# Side-chain requirements of a nanobody against a putative nucleic acid-binding protein

The target is a putative nucleic acid-binding protein from Pseudomonadota, possibly a single domain of it.

Target sequence: MSLLILVAIVEVLSQRYRRPSRNDLFALVLAASEACPLLTGDRDLRAAAESEGVDVFGTLWLVTEMVRTQKISAHVARAAYQRMRDSGRRLPWDEAERLLAGLDELA

Its site is largely helical, combining hydrophobic residues (Ile5, Ile9, Val12, Leu13, Ala32) with charged ones (Arg16, Glu52) and loop residues such as Met1 and Gly53.

Starting nanobody: QVQLVETGGGLVQPGGSLRLSCTASGFTISNYLMTWYRQAPGKQRELVAVILSDGDTTNYTDSVRGRFTISRDNTKNMVYLQMNSLKPEDTAVYYCNVDSRDSWGQGTQVTVSS

Computed backbone of the complex, before any changes:
């Protein structure tokens, strides 16, 4: 996709979706054009993406999927969440643990 | 399988009109942005028009603004391009597209010649 086309589509998206940043809308168009999911925790960008046919995954889903497919262990996932929490990330930490605990129970 | 089939092209004199249709199958267009592109011989494919899922938010390349109108009918799963005041420079193969993906139908030929 040429930069000129990308800019033109972002311009039309910004007419309807005013809260996401221009950079967020660029990410949305790239995800749409590659038919791949967009990774974001931003509610406004998620709403825009879902309205235009782009699947959205958040951090919790991604980490849970990596544990479920055995790319990382639940122990590694918990350590990574602790580092994120220590760095000031704001995630639903109770939900994160619930998802990982559910995977331990299936094992 | 996702398919887009363009129809409605043809030979037309300068100043004439054509209405292109794009029929989608294998998915429902209602939640997707849809676009028309065109490609003239020896040139790169270029954007012509875009319409968002709401059916109301549109944009056009400058060379067609005011002459072409993109529209959609979600109940028929179709996208349209109304082309008025056609010029020889509009001669191209026209393609519709979903979410600007790199997946193309055969297109429909529009030829504007006296």
């Amino acid at each position: 996709m040429s930069l000129l086309i990308l800019v033109a589509i972002v311009e039309v998206l910004s007419q309807r979706y005013r809260r996401p940043s221009r950079n967020d809308l660029f990410a949305l168009v790239l995800a749409a054009s590659e038919a791949c999911p967009l990774l974001t925790g931003d509610r406004d960008l998620r709403a825009a993406a879902e309205s235009e046919g782009v699947d959205v995954f958040g951090t919790l889903w991604l980490v849970t999927e990596m544990v479920r497919t055995q790319k990382i262990s639940a122990h590694v996932a918990r350590a990574a969440y602790q580092r994120m929490r220590d760095s000031g990330r704001r995630l639903p930490w109770d939900e994160a643990e619930r998802l990982l605990a559910g995977l331990d129970e299936l094992a | 399988q996702v398919q887009l089939v363009e129809t409605g092209g043809g030979l037309v004199q300068p100043g004439g009109s054509l209405r292109l249709s794009c029929t989608a199958s294998g998915f429902t267009i209602s939640n997707y942005l849809m676009t028309w592109y065109r490609q003239a011989p020896g040139k790169q494919r270029e954007l012509v028009a875009v319409i968002l899922s709401d059916g109301d938010t549109t944009n056009y390349t400058d060379s067609v603004r005011g002459r072409f109108t993109i529209s959609r009918d979600n109940t028929k799963n179709m996208v349209y391009l109304q082309m008025n005041s056609l010029k020889p420079e509009d001669t191209a193969v026209y393609y519709c597209n979903v979410d600007s993906r790199d997946s193309w139908g055969q297109g429909t030929q529009v030829t504007v010649s006296s």

Both chains are numbered sequentially, without an antibody numbering scheme. All structures and binding effects described here are computed predictions, not experimental findings. Substitutions are always in the binder, and each design modifies the best one so far, called the incumbent.

## Design 1

Leu33 to Met in CDR1 is combined with Asp99 to Arg and Arg101 to Gln in CDR3. The starting nanobody has no reliable placement, so the old contacts are unknown. Predicted affinity after these substitutions stands above that of the start, and this design becomes the incumbent.

Met33 rests against target Ile9, and its backbone hydrogen-bonds to target Glu52. Arg99 lies on target Ala32 and hydrogen-bonds to the target's Gly53 backbone, while Gln101 has no consistent partner. The gain cannot be assigned to any one substitution.

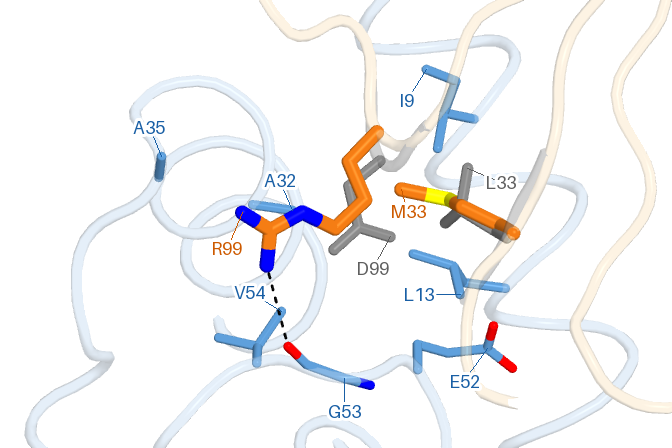
Asp99 to Arg and Leu33 to Met near target Ile9, Ala32, Glu52 and Gly53, with old side chains gray, new ones orange and target residues blue. Throughout, dashed lines are the polar contacts of just the one model drawn; the description keeps to bonds found in a majority of the models.

## Design 2

Leu52 to Tyr alters a CDR2 residue nestled among target Val12, Leu13, Arg16 and Glu52. It seems that the substitution is strongly unfavorable to predicted binding. The nanobody can no longer be placed with confidence, perhaps because the phenol ring is too large for the space leucine fills.

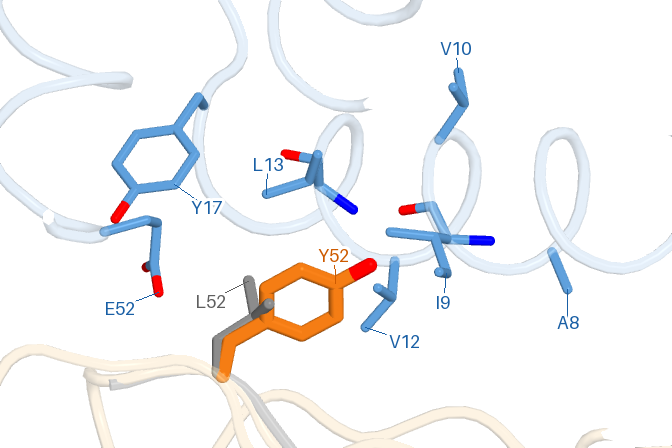
Leu52 to Tyr, overlaid on the earlier pose, near target Val12, Leu13 and Glu52.

## Design 3

This design combines Asn31 to Ser, Ser53 to His and Thr58 to Ile. In CDR1, Asn31 shares a backbone-to-backbone hydrogen bond with target Gly53. In CDR2, Ser53 hydrogen-bonds to target Glu52 and the target's Ser51 backbone, and Thr58 grazes target Val12 and Gln15.

Together the substitutions shift predicted binding unfavorably, and the pose becomes uncertain. Losing the small serine hydroxyl is a plausible cause, though it is not isolated.

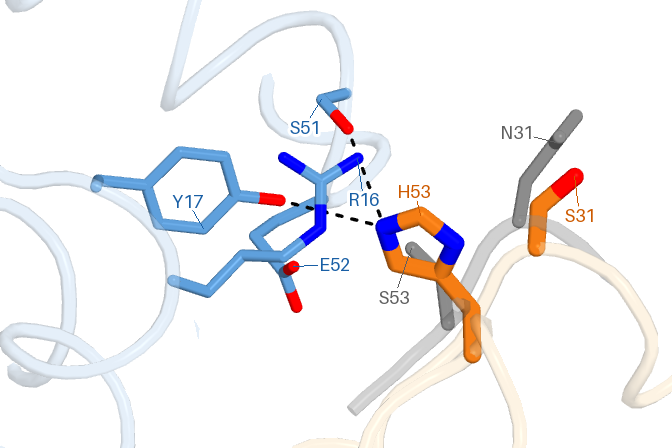
Ser53 to His and Asn31 to Ser near target Arg16, Ser51 and Glu52.

## Design 4

Tyr32 to Phe removes the hydroxyl from a CDR1 ring lying against target Gly53. Predicted binding holds, and the incumbent stays. Phenylalanine keeps the same contact, suggesting that the hydroxyl contributes little.

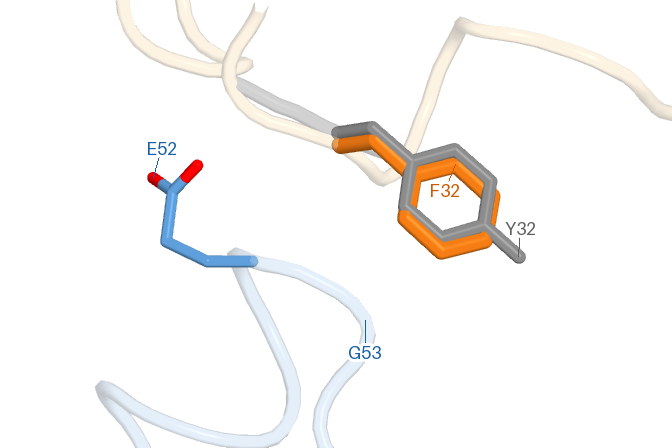
Tyr32 to Phe beside target Glu52 and Gly53.

## Design 5

Leu52 to Val shortens the side chain that meets target Val12, Leu13, Arg16 and Glu52. Predicted affinity stands below that of the incumbent.

Valine retains these partners except Glu52. Hydrogen bonds also disappear between the binder's Ser53 backbone and target Glu52, and between binder Asn59 and the target's Ala8 backbone. Leucine's reach apparently helps seat the whole loop.

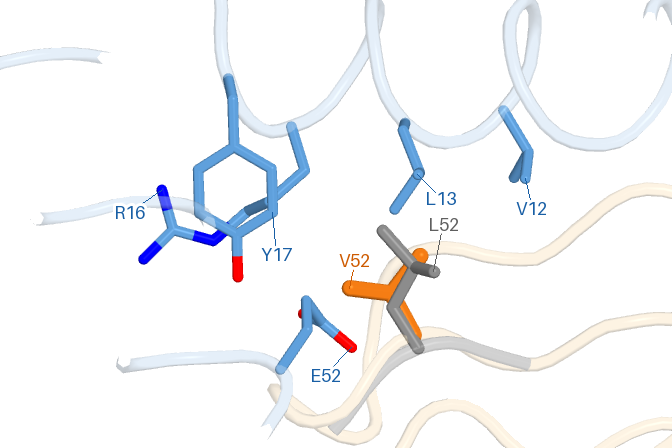
Leu52 to Val among target Val12, Leu13, Arg16 and Glu52.

## Design 6

Met33 to Arg accompanies Thr57 to Met and Asn59 to Val. Met33 contacts target Ile9 and Glu52. In CDR2, Thr57 lies along target Val12, Gln15 and Arg16, while Asn59 meets target Val12 and hydrogen-bonds to the target's Ala8 backbone.

The combination appears highly unfavorable to modelled binding, and no dependable pose emerges. A charge beside target Ile9 could be responsible, as could valine's inability to form a side-chain hydrogen bond.

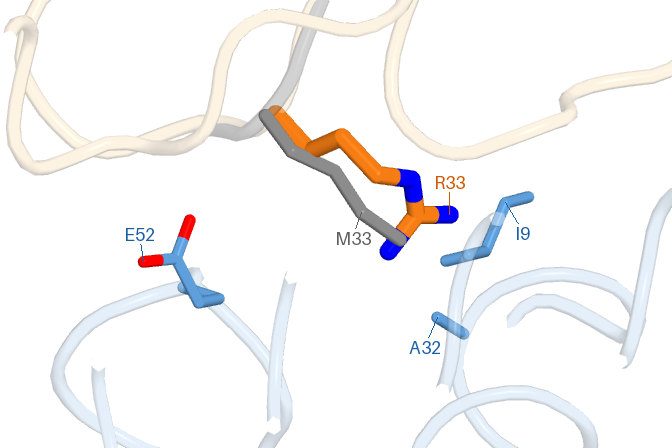
Met33 to Arg, overlaid on the earlier pose, near target Ile9, Ala32 and Glu52.

## Design 7

Tyr32 to Glu replaces the ring over target Gly53 with an acidic side chain. This leaves predicted binding about where it was, and it is not carried forward.

Glu32 only brushes target Ser51, Glu52 and Gly53, but binder Met33 now leans on target Glu52, and binder Arg99 on target Gly53. These contacts may compensate, or the ring may simply matter little.

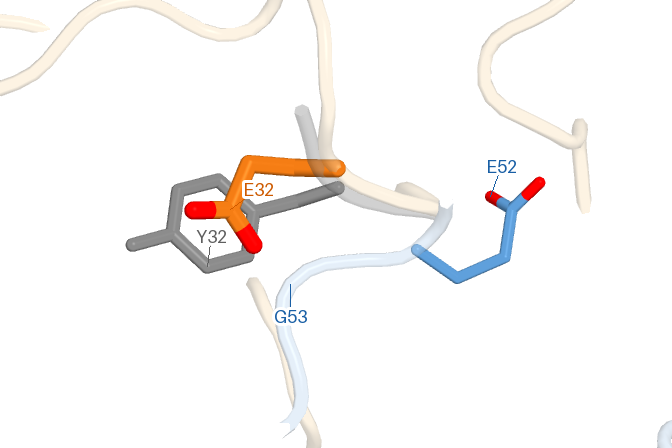
Tyr32 to Glu beside target Glu52 and Gly53.

## Design 8

Leu52 to Arg brings a long, charged side chain to the position between target Val12, Leu13, Arg16 and Glu52. Predicted binding worsens sharply, with no trustworthy placement. Although target Glu52 offers an opposite charge, the hydrophobic neighbors and target Arg16 probably make this a poor setting for arginine.

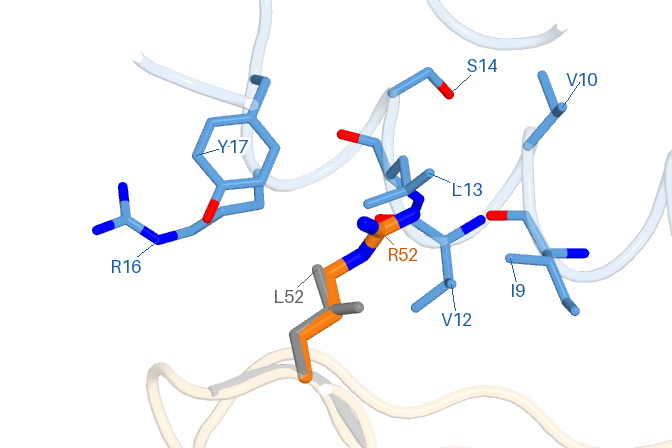
Leu52 to Arg, overlaid on the earlier pose, near target Val12, Leu13 and Arg16.

## Design 9

Leu52 to Phe keeps the side chain against target Val12 and Leu13 hydrophobic but makes it aromatic. Predicted affinity stands far below that of the incumbent, and the binding mode is unresolved. Since phenylalanine fares like tyrosine, the obstacle is probably the ring's bulk and shape more than the hydroxyl.

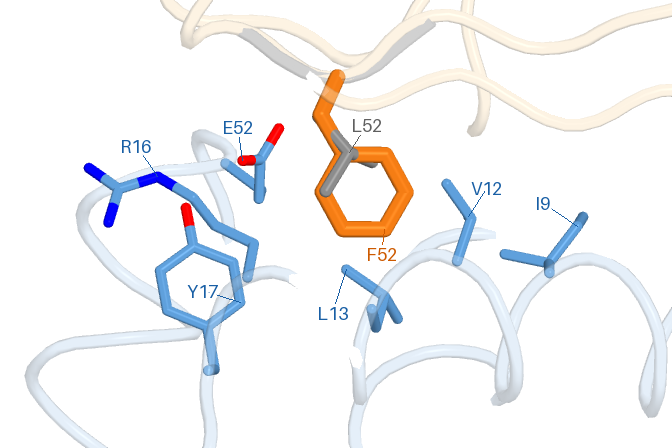
Leu52 to Phe, overlaid on the earlier pose, near target Val12, Leu13, Arg16 and Glu52.

## Design 10

Ser53 to Lys alters the residue that hydrogen-bonds to target Ser51 and Glu52. On its own, this seems severely unfavorable to predicted binding, leaving no credible pose. Lysine could in principle pair with the glutamate, but is probably too long to reproduce serine's close-range bonds.

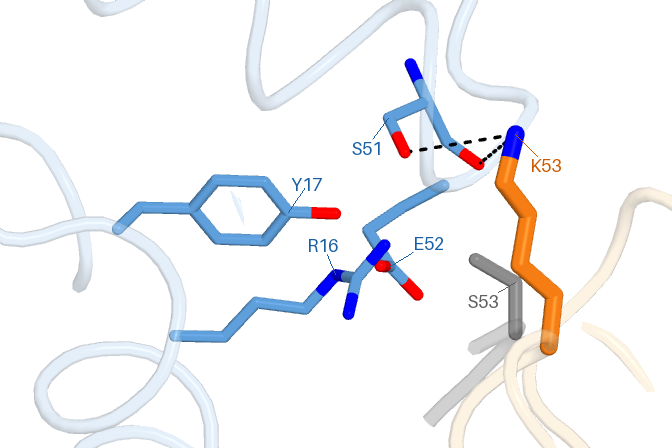
Ser53 to Lys near target Arg16, Ser51 and Glu52.

## Design 11

Asn31 to Asp, Ser53 to Thr and Thr57 to Phe are made together. The old residues meet, respectively, target Gly53, target Ser51 and Glu52, and the target helix at Val12, Gln15 and Arg16.

Predicted binding shifts very unfavorably, and the placement becomes unreliable. Threonine preserves a hydroxyl at position 53, but its extra methyl, the new charge or the bulky ring could each interfere.

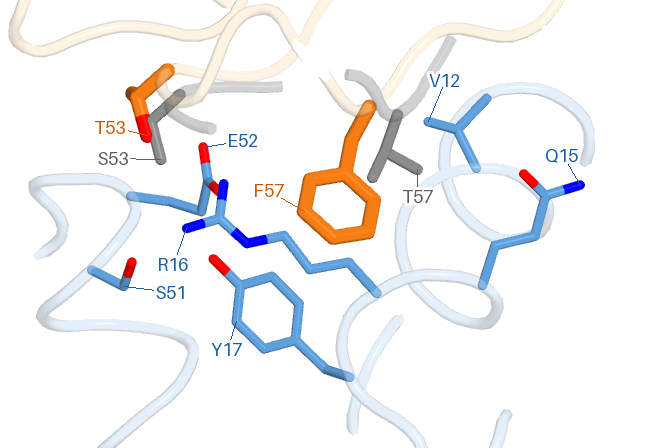
Ser53 to Thr and Thr57 to Phe near target Val12, Gln15, Arg16 and Glu52.

## Design 12

Ser53 to Phe is joined by Arg99 to Asn and Ser100 to Glu. Ser53 bonds to target Ser51 and Glu52, Arg99 contacts target Ala32 and Gly53, and Ser100 skims target Met1, Ile9 and Ser33.

Modelled binding worsens greatly, and no pose is well supported. Removal of the Ser53 hydroxyl fits the earlier losses, although the polar CDR3 replacements may also suit the largely nonpolar surface poorly.

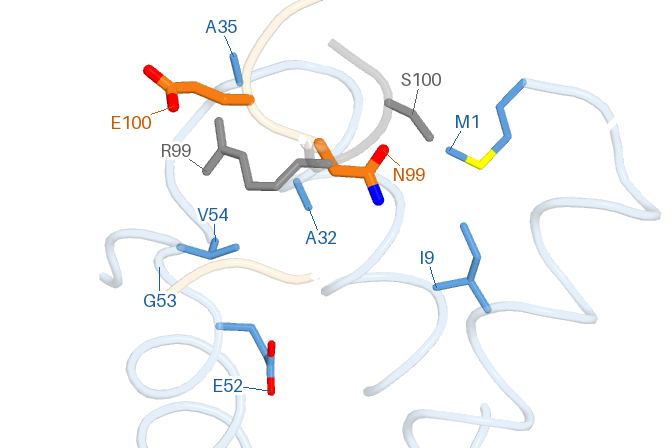
Arg99 to Asn and Ser100 to Glu, overlaid on the earlier pose, near target Met1, Ile9, Ala32 and Gly53.

## Design 13

Leu52 to Ser puts a small polar residue where leucine meets target Val12, Leu13, Arg16 and Glu52. Predicted affinity falls well below that of the incumbent, and the complex is poorly defined. Serine presumably leaves uncovered the hydrophobic patch that valine still partly covers.

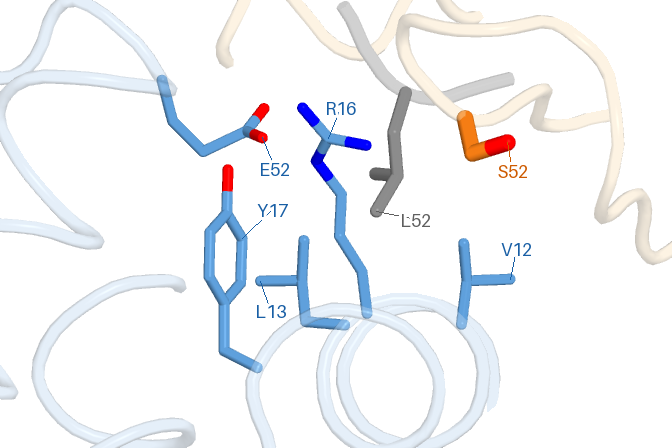
Leu52 to Ser among target Val12, Leu13, Arg16 and Glu52.

## Design 14

Asp54 to Ser changes a CDR2 residue that lies against target Arg16 and forms a salt bridge with it. The substitution appears deeply unfavorable to predicted binding, and the nanobody's position is left in doubt. A neutral hydroxyl cannot replace the charge pairing, which likely anchors this edge of the interface.

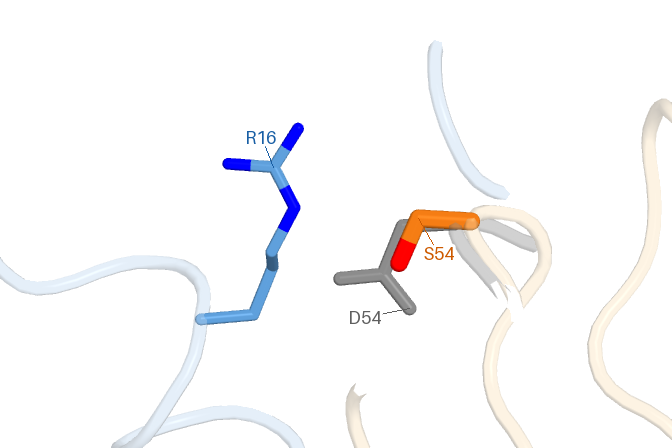
Asp54 to Ser, overlaid on the earlier pose, beside target Arg16.

## Design 15

Met33 to Phe changes the residue that rests on target Ile9 and bonds through its backbone to target Glu52. The substitution favorably shifts predicted binding, and this design becomes the incumbent.

Phe33 keeps both interactions and also presses against target Ala32 and Glu52. A broad, rigid ring probably covers this surface more fully than methionine's flexible chain.

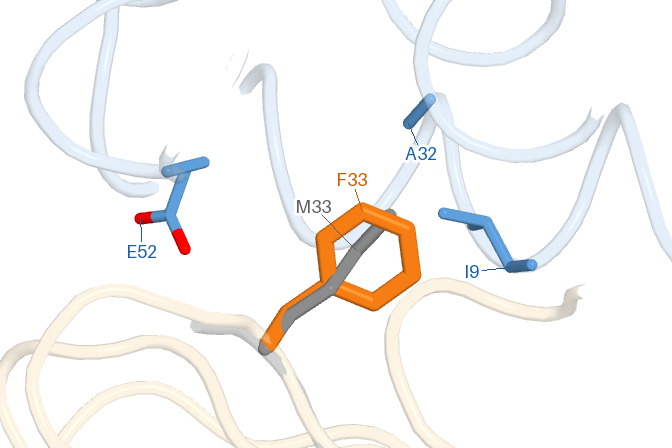
Met33 to Phe among target Ile9, Ala32 and Glu52.

## Design 16

Asn31 to Ser, now made alone, alters the residue whose backbone pairs with that of target Gly53. Predicted binding holds, so Asn31 is retained.

The hydrogen bond persists, as expected of one that uses no side-chain atoms. This points to the other substitutions as the cause of the loss in Design 3, although the incumbent has since changed.

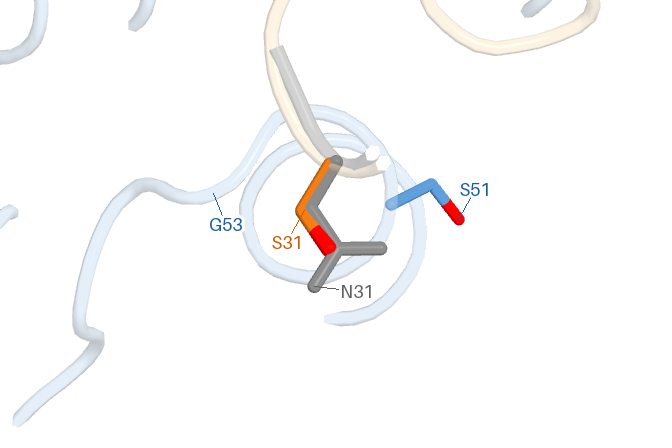
Asn31 to Ser near target Ser51 and Gly53.

## Design 17

Ser100 to Arg enlarges a CDR3 residue in glancing contact with target Met1, Ile9 and Ser33. Predicted affinity stands below that of the incumbent.

Arginine instead grazes target Ala32 and Ala35. It gains no salt bridge, but such faint contacts do not clearly explain the loss.

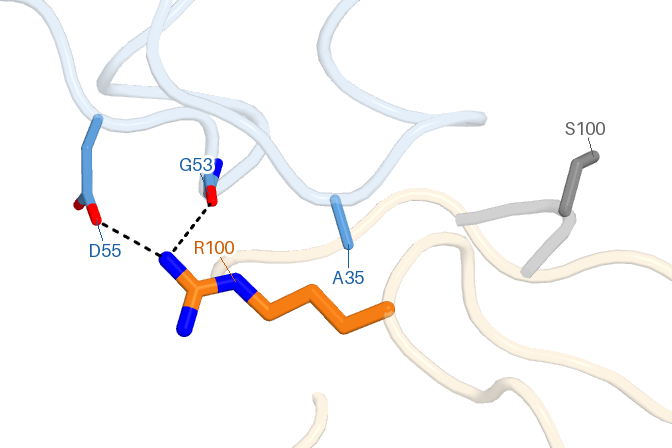
Ser100 to Arg, with the old binder overlaid on the new pose, near target Ala35, Gly53 and Asp55.

## Design 18

Arg99 to Leu replaces the side chain that lies on target Ala32 and hydrogen-bonds to the target's Gly53 backbone. It seems that the substitution is favorable to predicted binding, and it is carried forward.

Leu99 gives up the hydrogen bond but settles against target Met1, Ala32 and Ser33, while binder Ser100 now meets target Ala32. Nonpolar contact here is apparently worth more than arginine's bond.

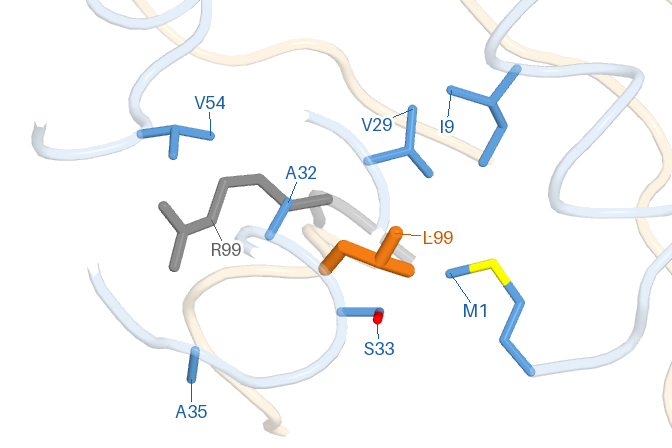
Arg99 to Leu near target Met1, Ala32 and Ser33.

## What the target asks of a binder

Design 18 is the best overall, differing from the start by Leu33 to Phe, Asp99 to Leu and Arg101 to Gln. Its predicted binding is far better than the start's, although the modelled interface carries only moderate confidence.

Final nanobody: QVQLVETGGGLVQPGGSLRLSCTASGFTISNYFMTWYRQAPGKQRELVAVILSDGDTTNYTDSVRGRFTISRDNTKNMVYLQMNSLKPEDTAVYYCNVLSQDSWGQGTQVTVSS

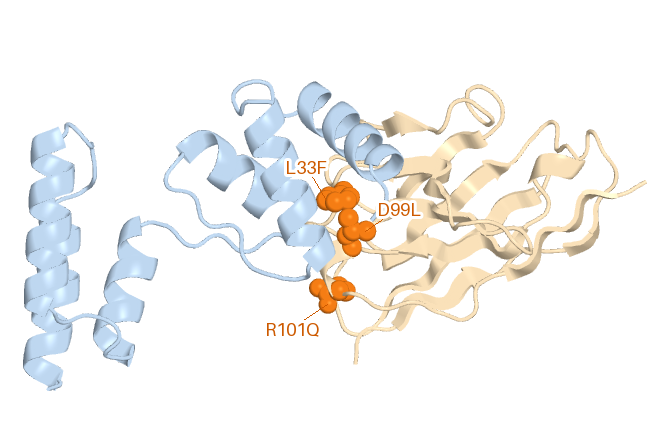
The final complex, with the target pale blue, the binder pale orange and side chains that differ from the start as orange spheres.

The predictions favor a closely fitted CDR2. Binder position 52 prefers leucine against target Val12 and Leu13, position 53 a serine bonding to target Arg16, Ser51 and Glu52, and position 54 an aspartate paired with target Arg16. Beside this loop, they favor hydrophobic coverage, with binder Phe33 over target Ile9 and Ala32, and binder Leu99 against target Met1, Ala32 and Ser33.

Binder positions 31 and 32 tolerate the single substitutions tried. Binder Thr57 and Asn59 contact the target's first helix but are varied only in combination, and binder Tyr37, Leu47 and Val50, which cover target Ile5 and Val12, remain untested.

The predictions argue against aromatic, charged or smaller side chains at binder position 52, lysine and probably other bulky residues at 53, loss of the charge at 54, and arginine at 100.